Fitting a minibinder to peptidase inhibitor I78

The binder covers a short helix and neighbouring loops on peptidase inhibitor I78 from Erythrobacteraceae, a surface that mixes nonpolar and charged side chains. Every structure here is predicted, and every binding outcome is inferred from those models, not measured.

Target sequence: MRIPILTSLALPLAACAGNAEPAETPADRMRQLTGGMCDADAVQNYLGRQANDEIGEEIVEKSGATILRWGPPYSNWTMDYRSNRVNVRYDAAMTITEITCG

The 93-residue starting binder: SIPMKKELIRLLKELLEVLGMDPYIIEKIIELLKEALGGEDPEDIKDFKDYAVELAEHMIKNQPSKKKKERGKELLEEVAETFDDIIEEVENQ

Predicted starting complex, target first:
Amino acid sequence: MRIPILTSLALPLAACAGNAEPAETPADRMRQLTGGMCDADAVQNYLGRQANDEIGEEIVEKSGATILRWGPPYSNWTMDYRSNRVNVRYDAAMTITEITCG
Amino acid sequence: SIPMKKELIRLLKELLEVLGMDPYIIEKIIELLKEALGGEDPEDIKDFKDYAVELAEHMIKNQPSKKKKERGKELLEEVAETFDDIIEEVENQ
């Protein structure tokens, strides 16, 4: 046996209560609850592009949203505002016609 | 003071309702506001105010209804003023 009893093998599980992260503030929890803030101005260059999954992923990433909601022709959305949602409307030709946050 | 805290809760709830926020999310935000006010740490209340104002400004910017946008601006001003009054009170003991 090369390794004798490791008397110095400290038990790392003493992740002491003192090492716990401070409790999140109510403001921190509110930020998490509402998510990021979608910036539709950052993605207006996608107007006129063909609606597809790849373009949708780019719009989500570049707008800072975490949720994408597609708007097909003649559809209506619910009026349930979400700060982290980007809404992308397209027409019958699959052309993106409007990009909003909410 | 307790009356100012109750007024702030009412104003923020009305603001978020006018701007169309999901009622479930509104209730969660109001619970967090009560926690911030109950802790009576002026920096925590300031931090909460700053984000609440930022969120409401974002909602107002994205509000398609002119009537609701104008009402939202009025309510947001009252919310911000009431926050400031409470913060000042807490800072002064």
């Amino acid at each position: 046996m090369r390794i004798p009893i490791l008397t110095s093998l400290a038990l790392p599980l003493a992740a002491c209560a003192g090492n716990a992260e401070p409790a999140e503030t109510p403001a921190d929890r509110m930020r998490q609850l509402t998510g990021g803030m979608c910036d539709a101005d950052a993605v207006q260059n996608y107007l006129g592009r063909q609606a597809n999954d790849e373009i949708g992923e780019e719009i989500v990433e570049k707008s800072g949203a975490t949720i994408l909601r597609w708007g097909p022709p003649y559809s209506n959305w619910t009026m349930d505002y979400r700060s982290n949602r980007v809404n992308v409307r397209y027409d019958a030709a699959m052309t993106i016609t409007e990009i909003t946050c909410g | 003071s307790i009356p100012m805290k109750k007024e702030l809760i009412r104003l923020l709830k009305e603001l978020l309702e006018v701007l169309g926020m999901d009622p479930y999310i509104i209730e969660k935000i109001i619970e967090l506001l009560k926690e911030a006010l109950g802790g009576e740490d002026p920096e925590d209340i300031k931090d909460f105010k700053d984000y609440a104002v930022e969120l409401a400004e974002h909602m107002i910017k994205n509000q398609p209804s002119k009537k609701k946008k104008e009402r939202g601006k009025e309510l947001l001003e009252e919310v911000a003023e009431t926050f400031d009054d409470i913060i000042e009170e807490v800072e002064n003991q």

Each candidate makes swaps in the reference, the best binder so far.

Binder Leu32, Ala36 and Phe48 all touch target Pro26. If you try prolines in place of Leu32 and Phe48, with arginine in place of Ala36, what do you anticipate? A large predicted decline. No reliable bound arrangement emerges. The prolines may disrupt their helices, though no swap is tested alone.

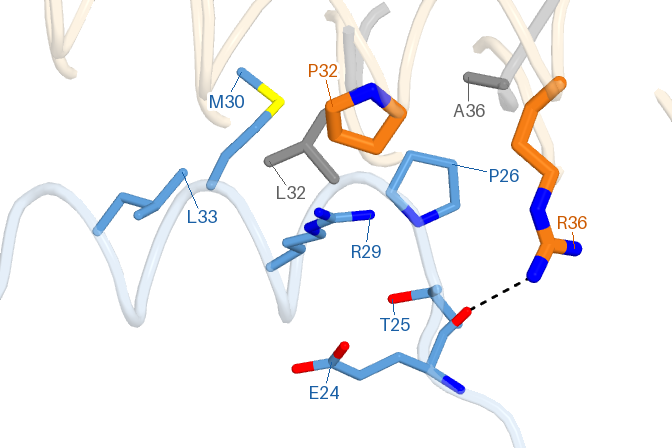
Proline in place of Leu32 and arginine in place of Ala36 near target Pro26, Arg29 and Met30, with old side chains gray, new ones orange and target residues blue. The close-ups each come from a single predicted structure, whose polar contacts are dashed; a bond that most other predictions lack is treated as absent in the text.

Binder Met59 rests against target Tyr81. With arginine in its place, does the binder become less sticky? Yes, it is predicted to. The arginine forms a salt bridge with target Asp39, but binder His58 loses contacts with target Tyr81 and Ser83. The new charge pair apparently cannot repay the disturbed packing.

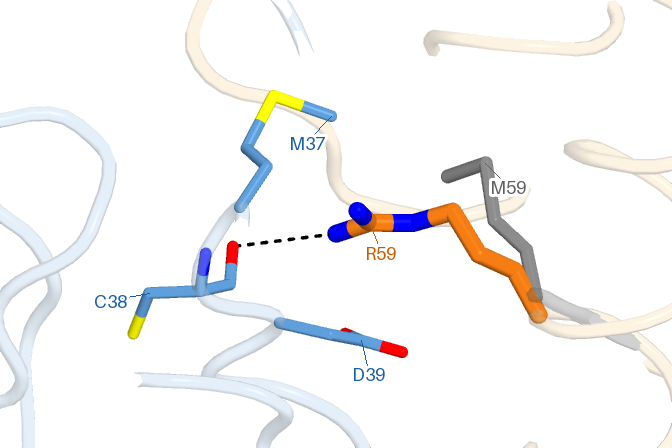
Arginine in place of Met59 near target Met37 and Asp39, with the old binder overlaid on the new pose.

Binder Asp22 makes a salt bridge with target Arg82. What does tyrosine in its place do? It weakens predicted binding. The ring lies against target Asp80, probably a poor exchange for the attraction between opposite charges.

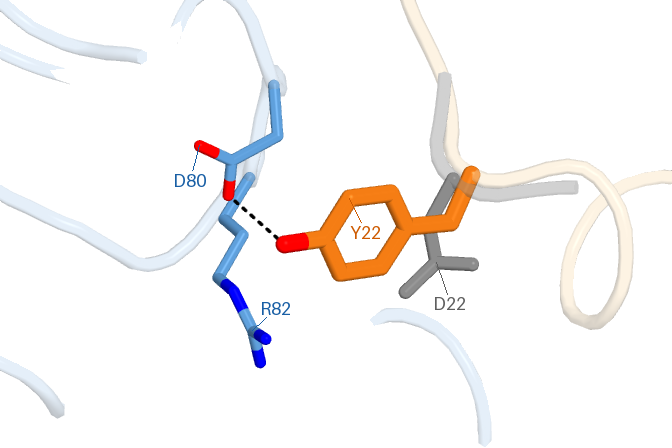
Tyrosine in place of Asp22, with target Asp80 and Arg82.

Is phenylalanine in place of Glu54, which touches target Met37, better, worse or the same for binding? Worse, in the model. The ring keeps that contact, but binder His58 loses its hydrogen bond to target Tyr81 and its contact with Ser83. The added bulk may unsettle this histidine, one helical turn away.

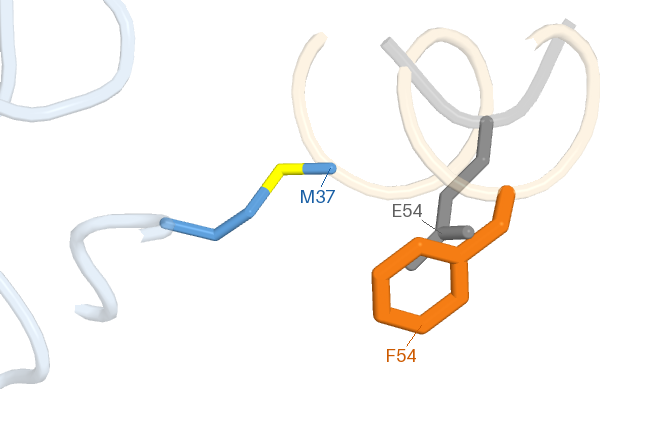
Phenylalanine in place of Glu54, with target Met37.

What happens when the binder carries leucine in place of Ala36, which sits against target Pro26? Predicted binding improves, and this candidate becomes the reference. Leucine still meets the proline, now joined by binder Asp44 and Asp47, and Asp47 hydrogen-bonds to the backbone of target Ala27. Although binder Ile25 and Phe48 give up some contacts, the larger side chain seems to seat this end of the target helix better.

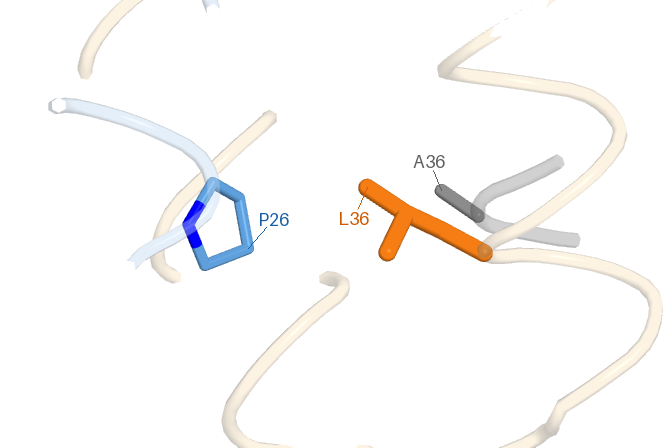
Leucine in place of Ala36, with target Pro26.

Binder Tyr51 touches target Ala27, Met30, Arg31 and Met37 and hydrogen-bonds to Thr34. What would you expect from glutamine in its place? A decline in computed binding. Glutamine hydrogen-bonds to target Arg31 but misses Thr34 and Met37, suggesting that the ring's reach matters.

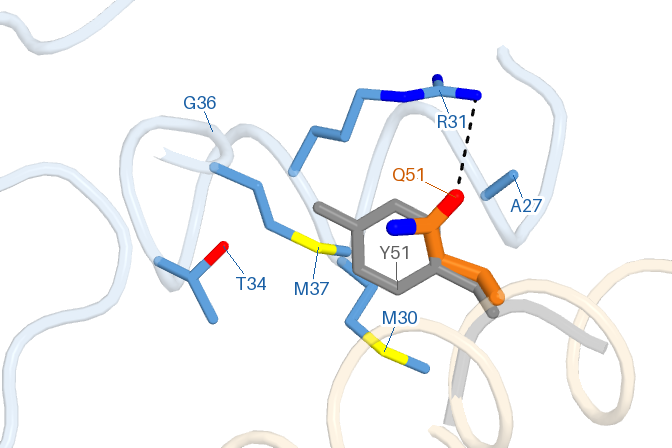
Glutamine in place of Tyr51, with target Met30, Arg31, Thr34 and Met37.

With aspartate in place of Lys28, which leans on target Leu33, is the binder less sticky? No, it is predicted to be about equally sticky, and the reference keeps lysine. Aspartate touches the same leucine, so charge seems to matter little to this contact.

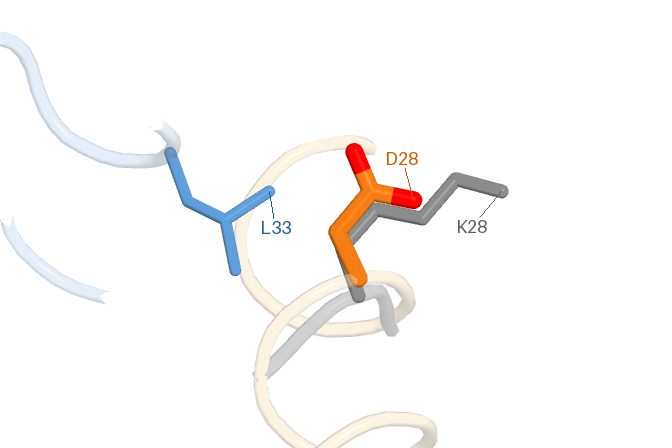
Aspartate in place of Lys28, with target Leu33.

Binder Leu19 grazes target Tyr81, while binder Ile29 and Glu54 meet target Met30 and Met37 respectively. What do serine in place of Leu19, phenylalanine in place of Ile29 and arginine in place of Glu54 do together? They greatly weaken predicted binding. Phenylalanine spreads across target Met30, Leu33 and Thr34, but hydrogen bonds to the backbones of target Tyr81 and Cys38 disappear. The ring may wedge the partners apart, though the other swaps could also be responsible.

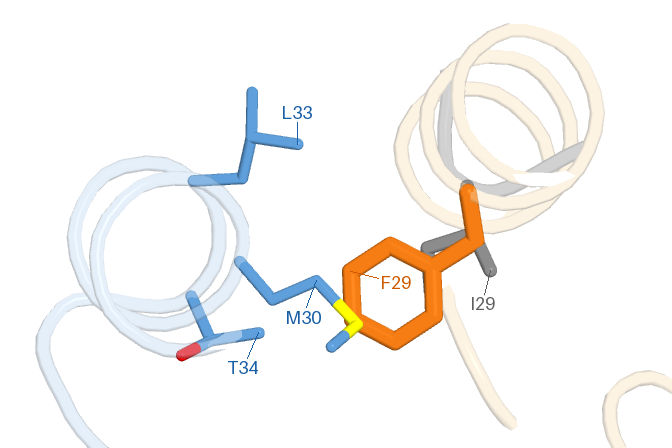
Phenylalanine in place of Ile29 near target Met30, Leu33 and Thr34, with the old binder overlaid on the new pose.

Binder Met21 and Met59 contact target Tyr81, and binder Leu32 contacts target Arg29 and Met30. Is a candidate with arginine in place of Met21, isoleucine in place of Leu32 and tryptophan in place of Met59 better, worse or the same? Far worse, by prediction. Isoleucine trades target Met30 for Pro26. Target Tyr81 loses both methionine contacts and its backbone hydrogen bond with binder Gly20, a plausible cost of the combined swaps.

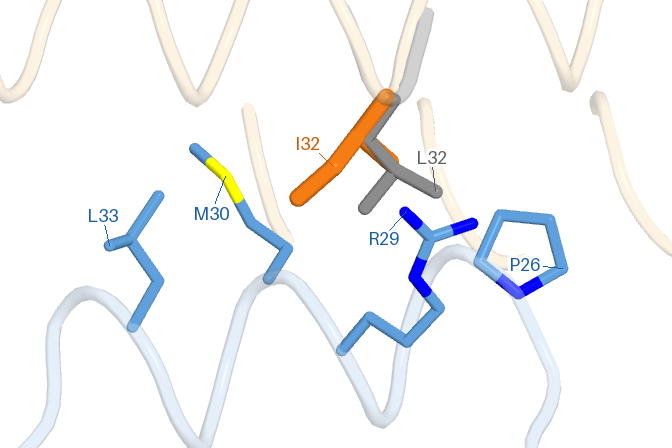
Isoleucine in place of Leu32 near target Pro26, Arg29 and Met30, with the old binder overlaid on the new pose.

Binder Leu55 touches target Met37, binder His58 hydrogen-bonds to target Cys38 and Tyr81, and binder Lys61 pairs with target Asp41. What happens with methionines in place of Leu55 and Lys61, plus tryptophan in place of His58? Modelled binding deteriorates sharply. Binder Met55 reaches more of the target, but both histidine hydrogen bonds and the salt bridge vanish. Extra nonpolar contact apparently cannot replace these polar links.

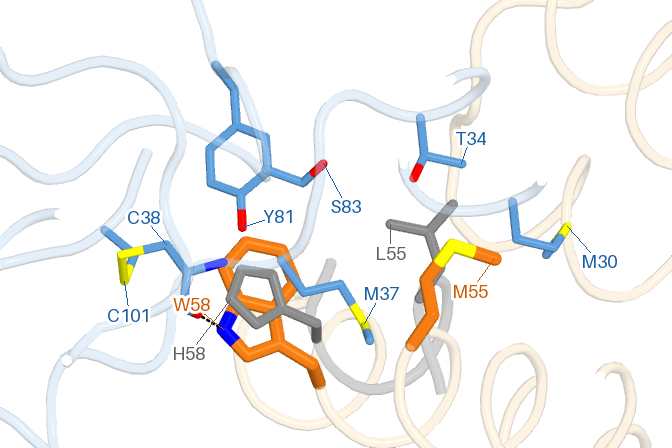
Tryptophan in place of His58 and methionine in place of Leu55, with target Met37, Cys38 and Tyr81.

If you try arginine in place of Tyr51, which spans the target from Ala27 to Met37, what do you anticipate? A large predicted decline. Like glutamine, arginine misses target Thr34 and Met37. It also brings a positive charge close to target Arg31, and repulsion may explain the steeper loss.

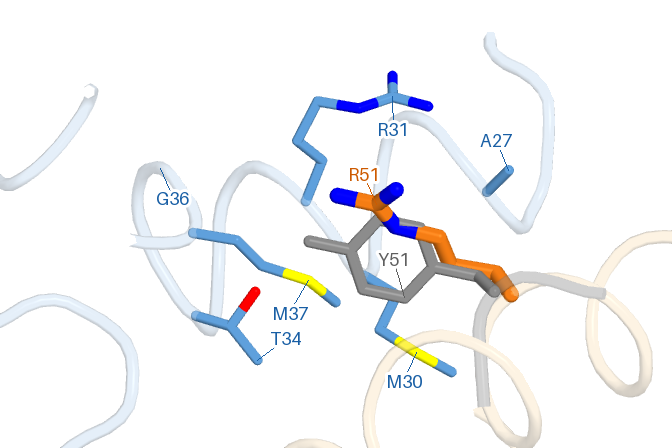
Arginine in place of Tyr51, with target Arg31, Thr34 and Met37.

Binder Ile25 brushes target Leu33 and Thr34, while binder Leu32 and Phe48 touch target Met30. With methionines in place of Ile25 and Phe48, and alanine in place of Leu32, is the binder less sticky? Yes, much less in the model. Binder Met25 makes firmer contact, but the alanine falls short of target Arg29, and binder Asp44 and Asp47 leave target Pro26. Together the swaps seem to loosen the fit at the helix end.

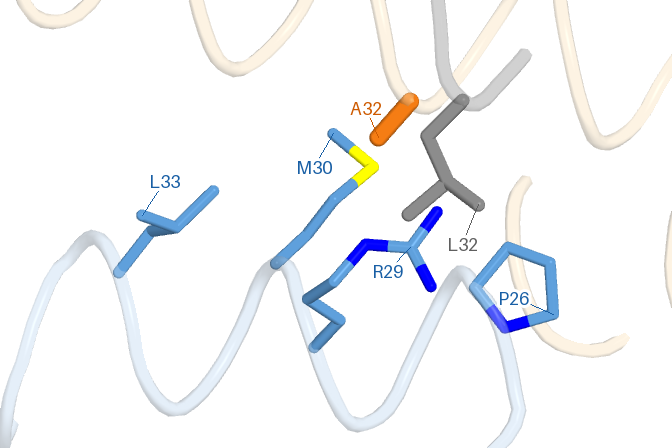
Alanine in place of Leu32, with target Pro26, Arg29 and Met30.

Binder Leu36, Glu54 and Met59 meet target Pro26, Met37 and Tyr81 respectively. What do phenylalanine in place of Leu36, lysine in place of Glu54 and leucine in place of Met59 do? They weaken computed binding greatly. Each keeps its partner, so their own contacts explain little. The loss of binder Gly20's hydrogen bond to target Tyr81 may contribute.

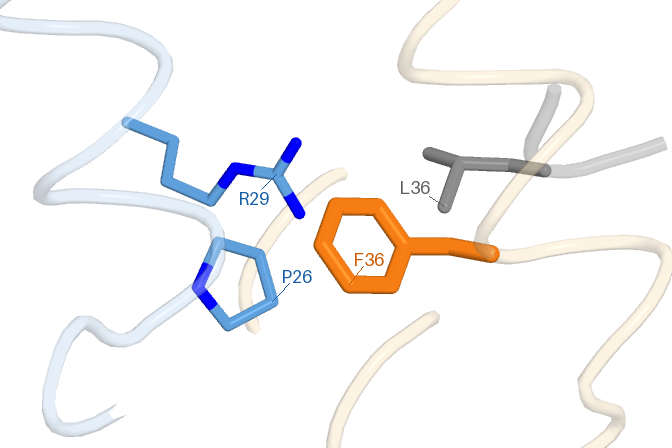
Phenylalanine in place of Leu36, with target Pro26 and Arg29.

Binder Asp47 bonds to target Ala27, binder Phe48 touches target Met30, and binder His58 nestles among target Met37, Tyr81 and Ser83. How does a candidate with valine in place of Asp47, leucine in place of Phe48 and asparagine in place of His58 compare with the reference? It is predicted to be far worse. Leucine holds its contact, but valine loses the hydrogen bond, and asparagine retains only a bond to the backbone of target Cys38. Either loss could matter.

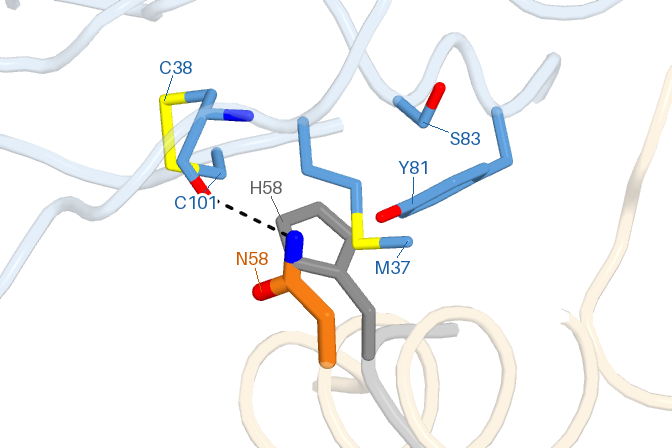
Asparagine in place of His58, with target Met37, Cys38, Tyr81 and Ser83.

What happens with asparagine in place of Leu19, which only skims target Tyr81? Predicted binding improves, and the swap joins Leu36 in the reference. Asparagine lightly touches target Met79, Asp80 and Tyr81, while binder Leu55 gains contact with that tyrosine. A polar side chain may suit this edge, though such faint contacts leave the reason uncertain, and the earlier serine was never tested alone.

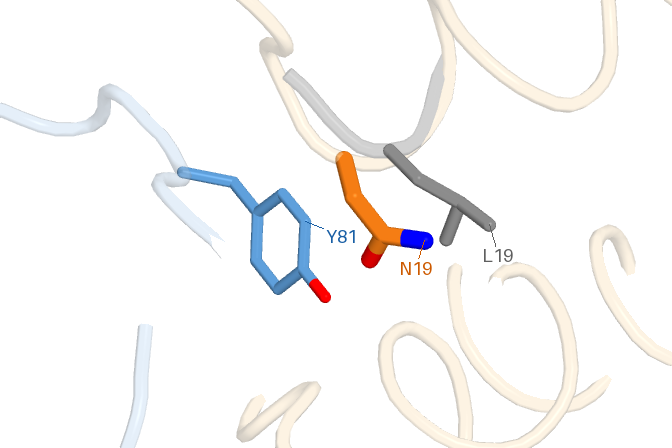
Asparagine in place of Leu19, with target Tyr81.

Binder Leu12 has no lasting contact with the target. What would you expect from phenylalanine in its place? A large decline in modelled binding. The ring reaches target Met30, but binder Gly20 and Asp47 lose their hydrogen bonds to the target backbone. Its bulk probably shifts the fit at both ends of the interface.

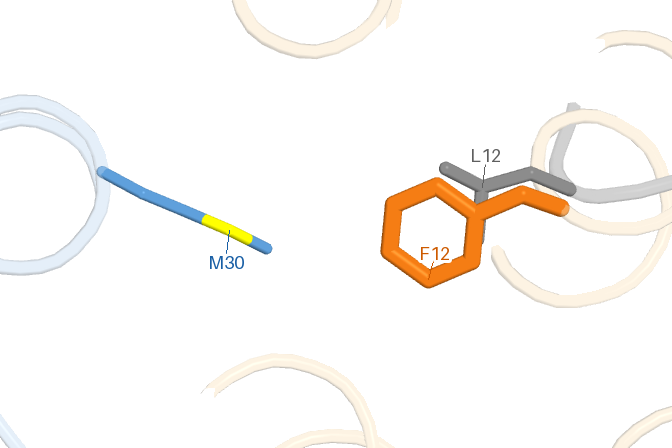
Phenylalanine in place of Leu12, with target Met30.

With valine in place of Phe48, which lies against target Met30, does the binder become less sticky? Yes, by prediction. Valine touches target Pro26 and Ala27 instead, and binder Asp47 loses its hold on both. The short, branched side chain seems unable to fill the ring's space.

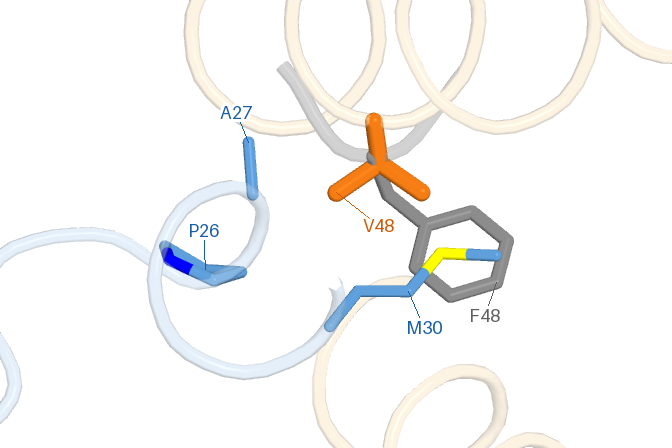
Valine in place of Phe48, with target Pro26, Ala27 and Met30.

Binder Lys28 touches target Leu33, whereas the binder's own Asp41 and Gly72 make no consistent target contact. Is aspartate in place of Lys28, with asparagine in place of Asp41 and serine in place of Gly72, better, worse or the same? Better in the model, and all three enter the reference. Unchanged contacts offer no explanation. Since aspartate alone made little difference earlier, the other swaps may help, perhaps through the binder's fold, as serine generally suits a helix better than glycine.

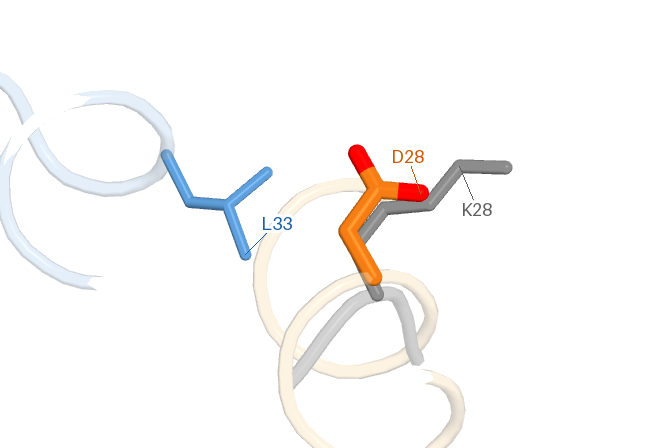
Aspartate in place of Lys28, beside target Leu33.

Binder Asp47 touches target Pro26 and hydrogen-bonds to the backbone of Ala27. What happens with tryptophan in its place? Predicted binding deteriorates greatly. The ring lies against target Thr25 and Pro26, but the hydrogen bond is gone and binder Leu32 leaves target Met30. A small acceptor probably suits the exposed backbone at the start of a helix better.

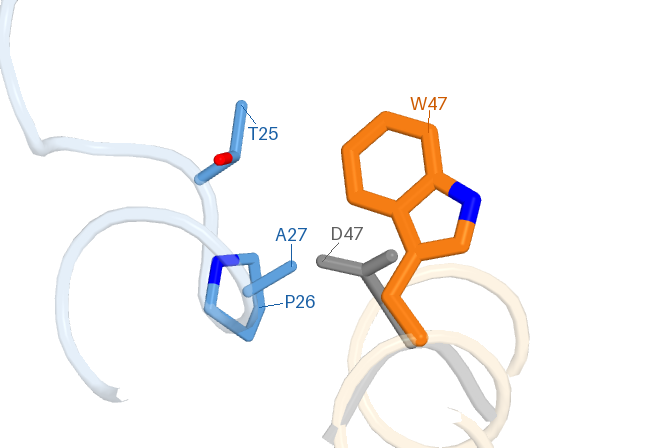
Tryptophan in place of Asp47, with target Thr25, Pro26 and Ala27.

The best design overall carries Asn19, Asp28, Leu36, Asn41 and Ser72. It is predicted to bind far better than the start, with a confidently modelled interface.

Its sequence: SIPMKKELIRLLKELLEVNGMDPYIIEDIIELLKELLGGENPEDIKDFKDYAVELAEHMIKNQPSKKKKERSKELLEEVAETFDDIIEEVENQ

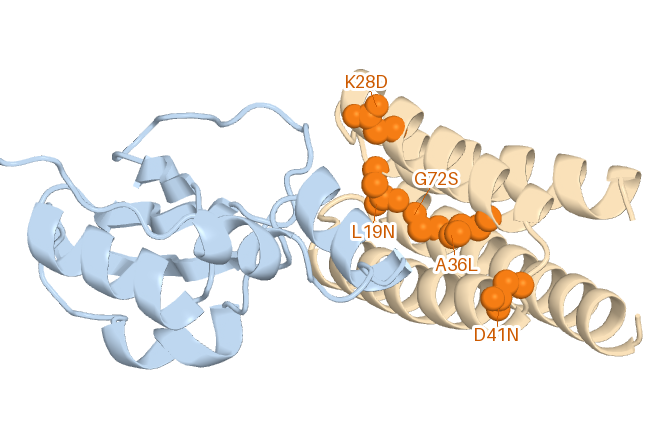
The final complex, with the target pale blue, the binder pale orange and side chains that differ from the start as orange spheres.

Along the target helix, the predictions favor fitted nonpolar side chains: binder Leu36 against target Pro26, and binder Ile29, Leu32 and Phe48 around target Met30. They also favor a small hydrogen-bond acceptor at binder position 47 and a tyrosine at 51 that reaches target Thr34 and Met37.

At the target loops, the favored design keeps binder His58 bonded to target Cys38 and Tyr81, and surrounds that tyrosine with the binder's Gly20 backbone and nonpolar Met21, Leu55 and Met59, with polar Asn19 at the edge. Binder Asp22, Glu35 and Lys61 supply opposite charges for target Arg82, Arg29 and Asp41.

The models argue against positive charge beside target Arg31, large rings at binder positions 12, 22, 47 and 54, and probably prolines in the contacting helices. Added contact tends not to pay when it costs an existing hydrogen bond or salt bridge.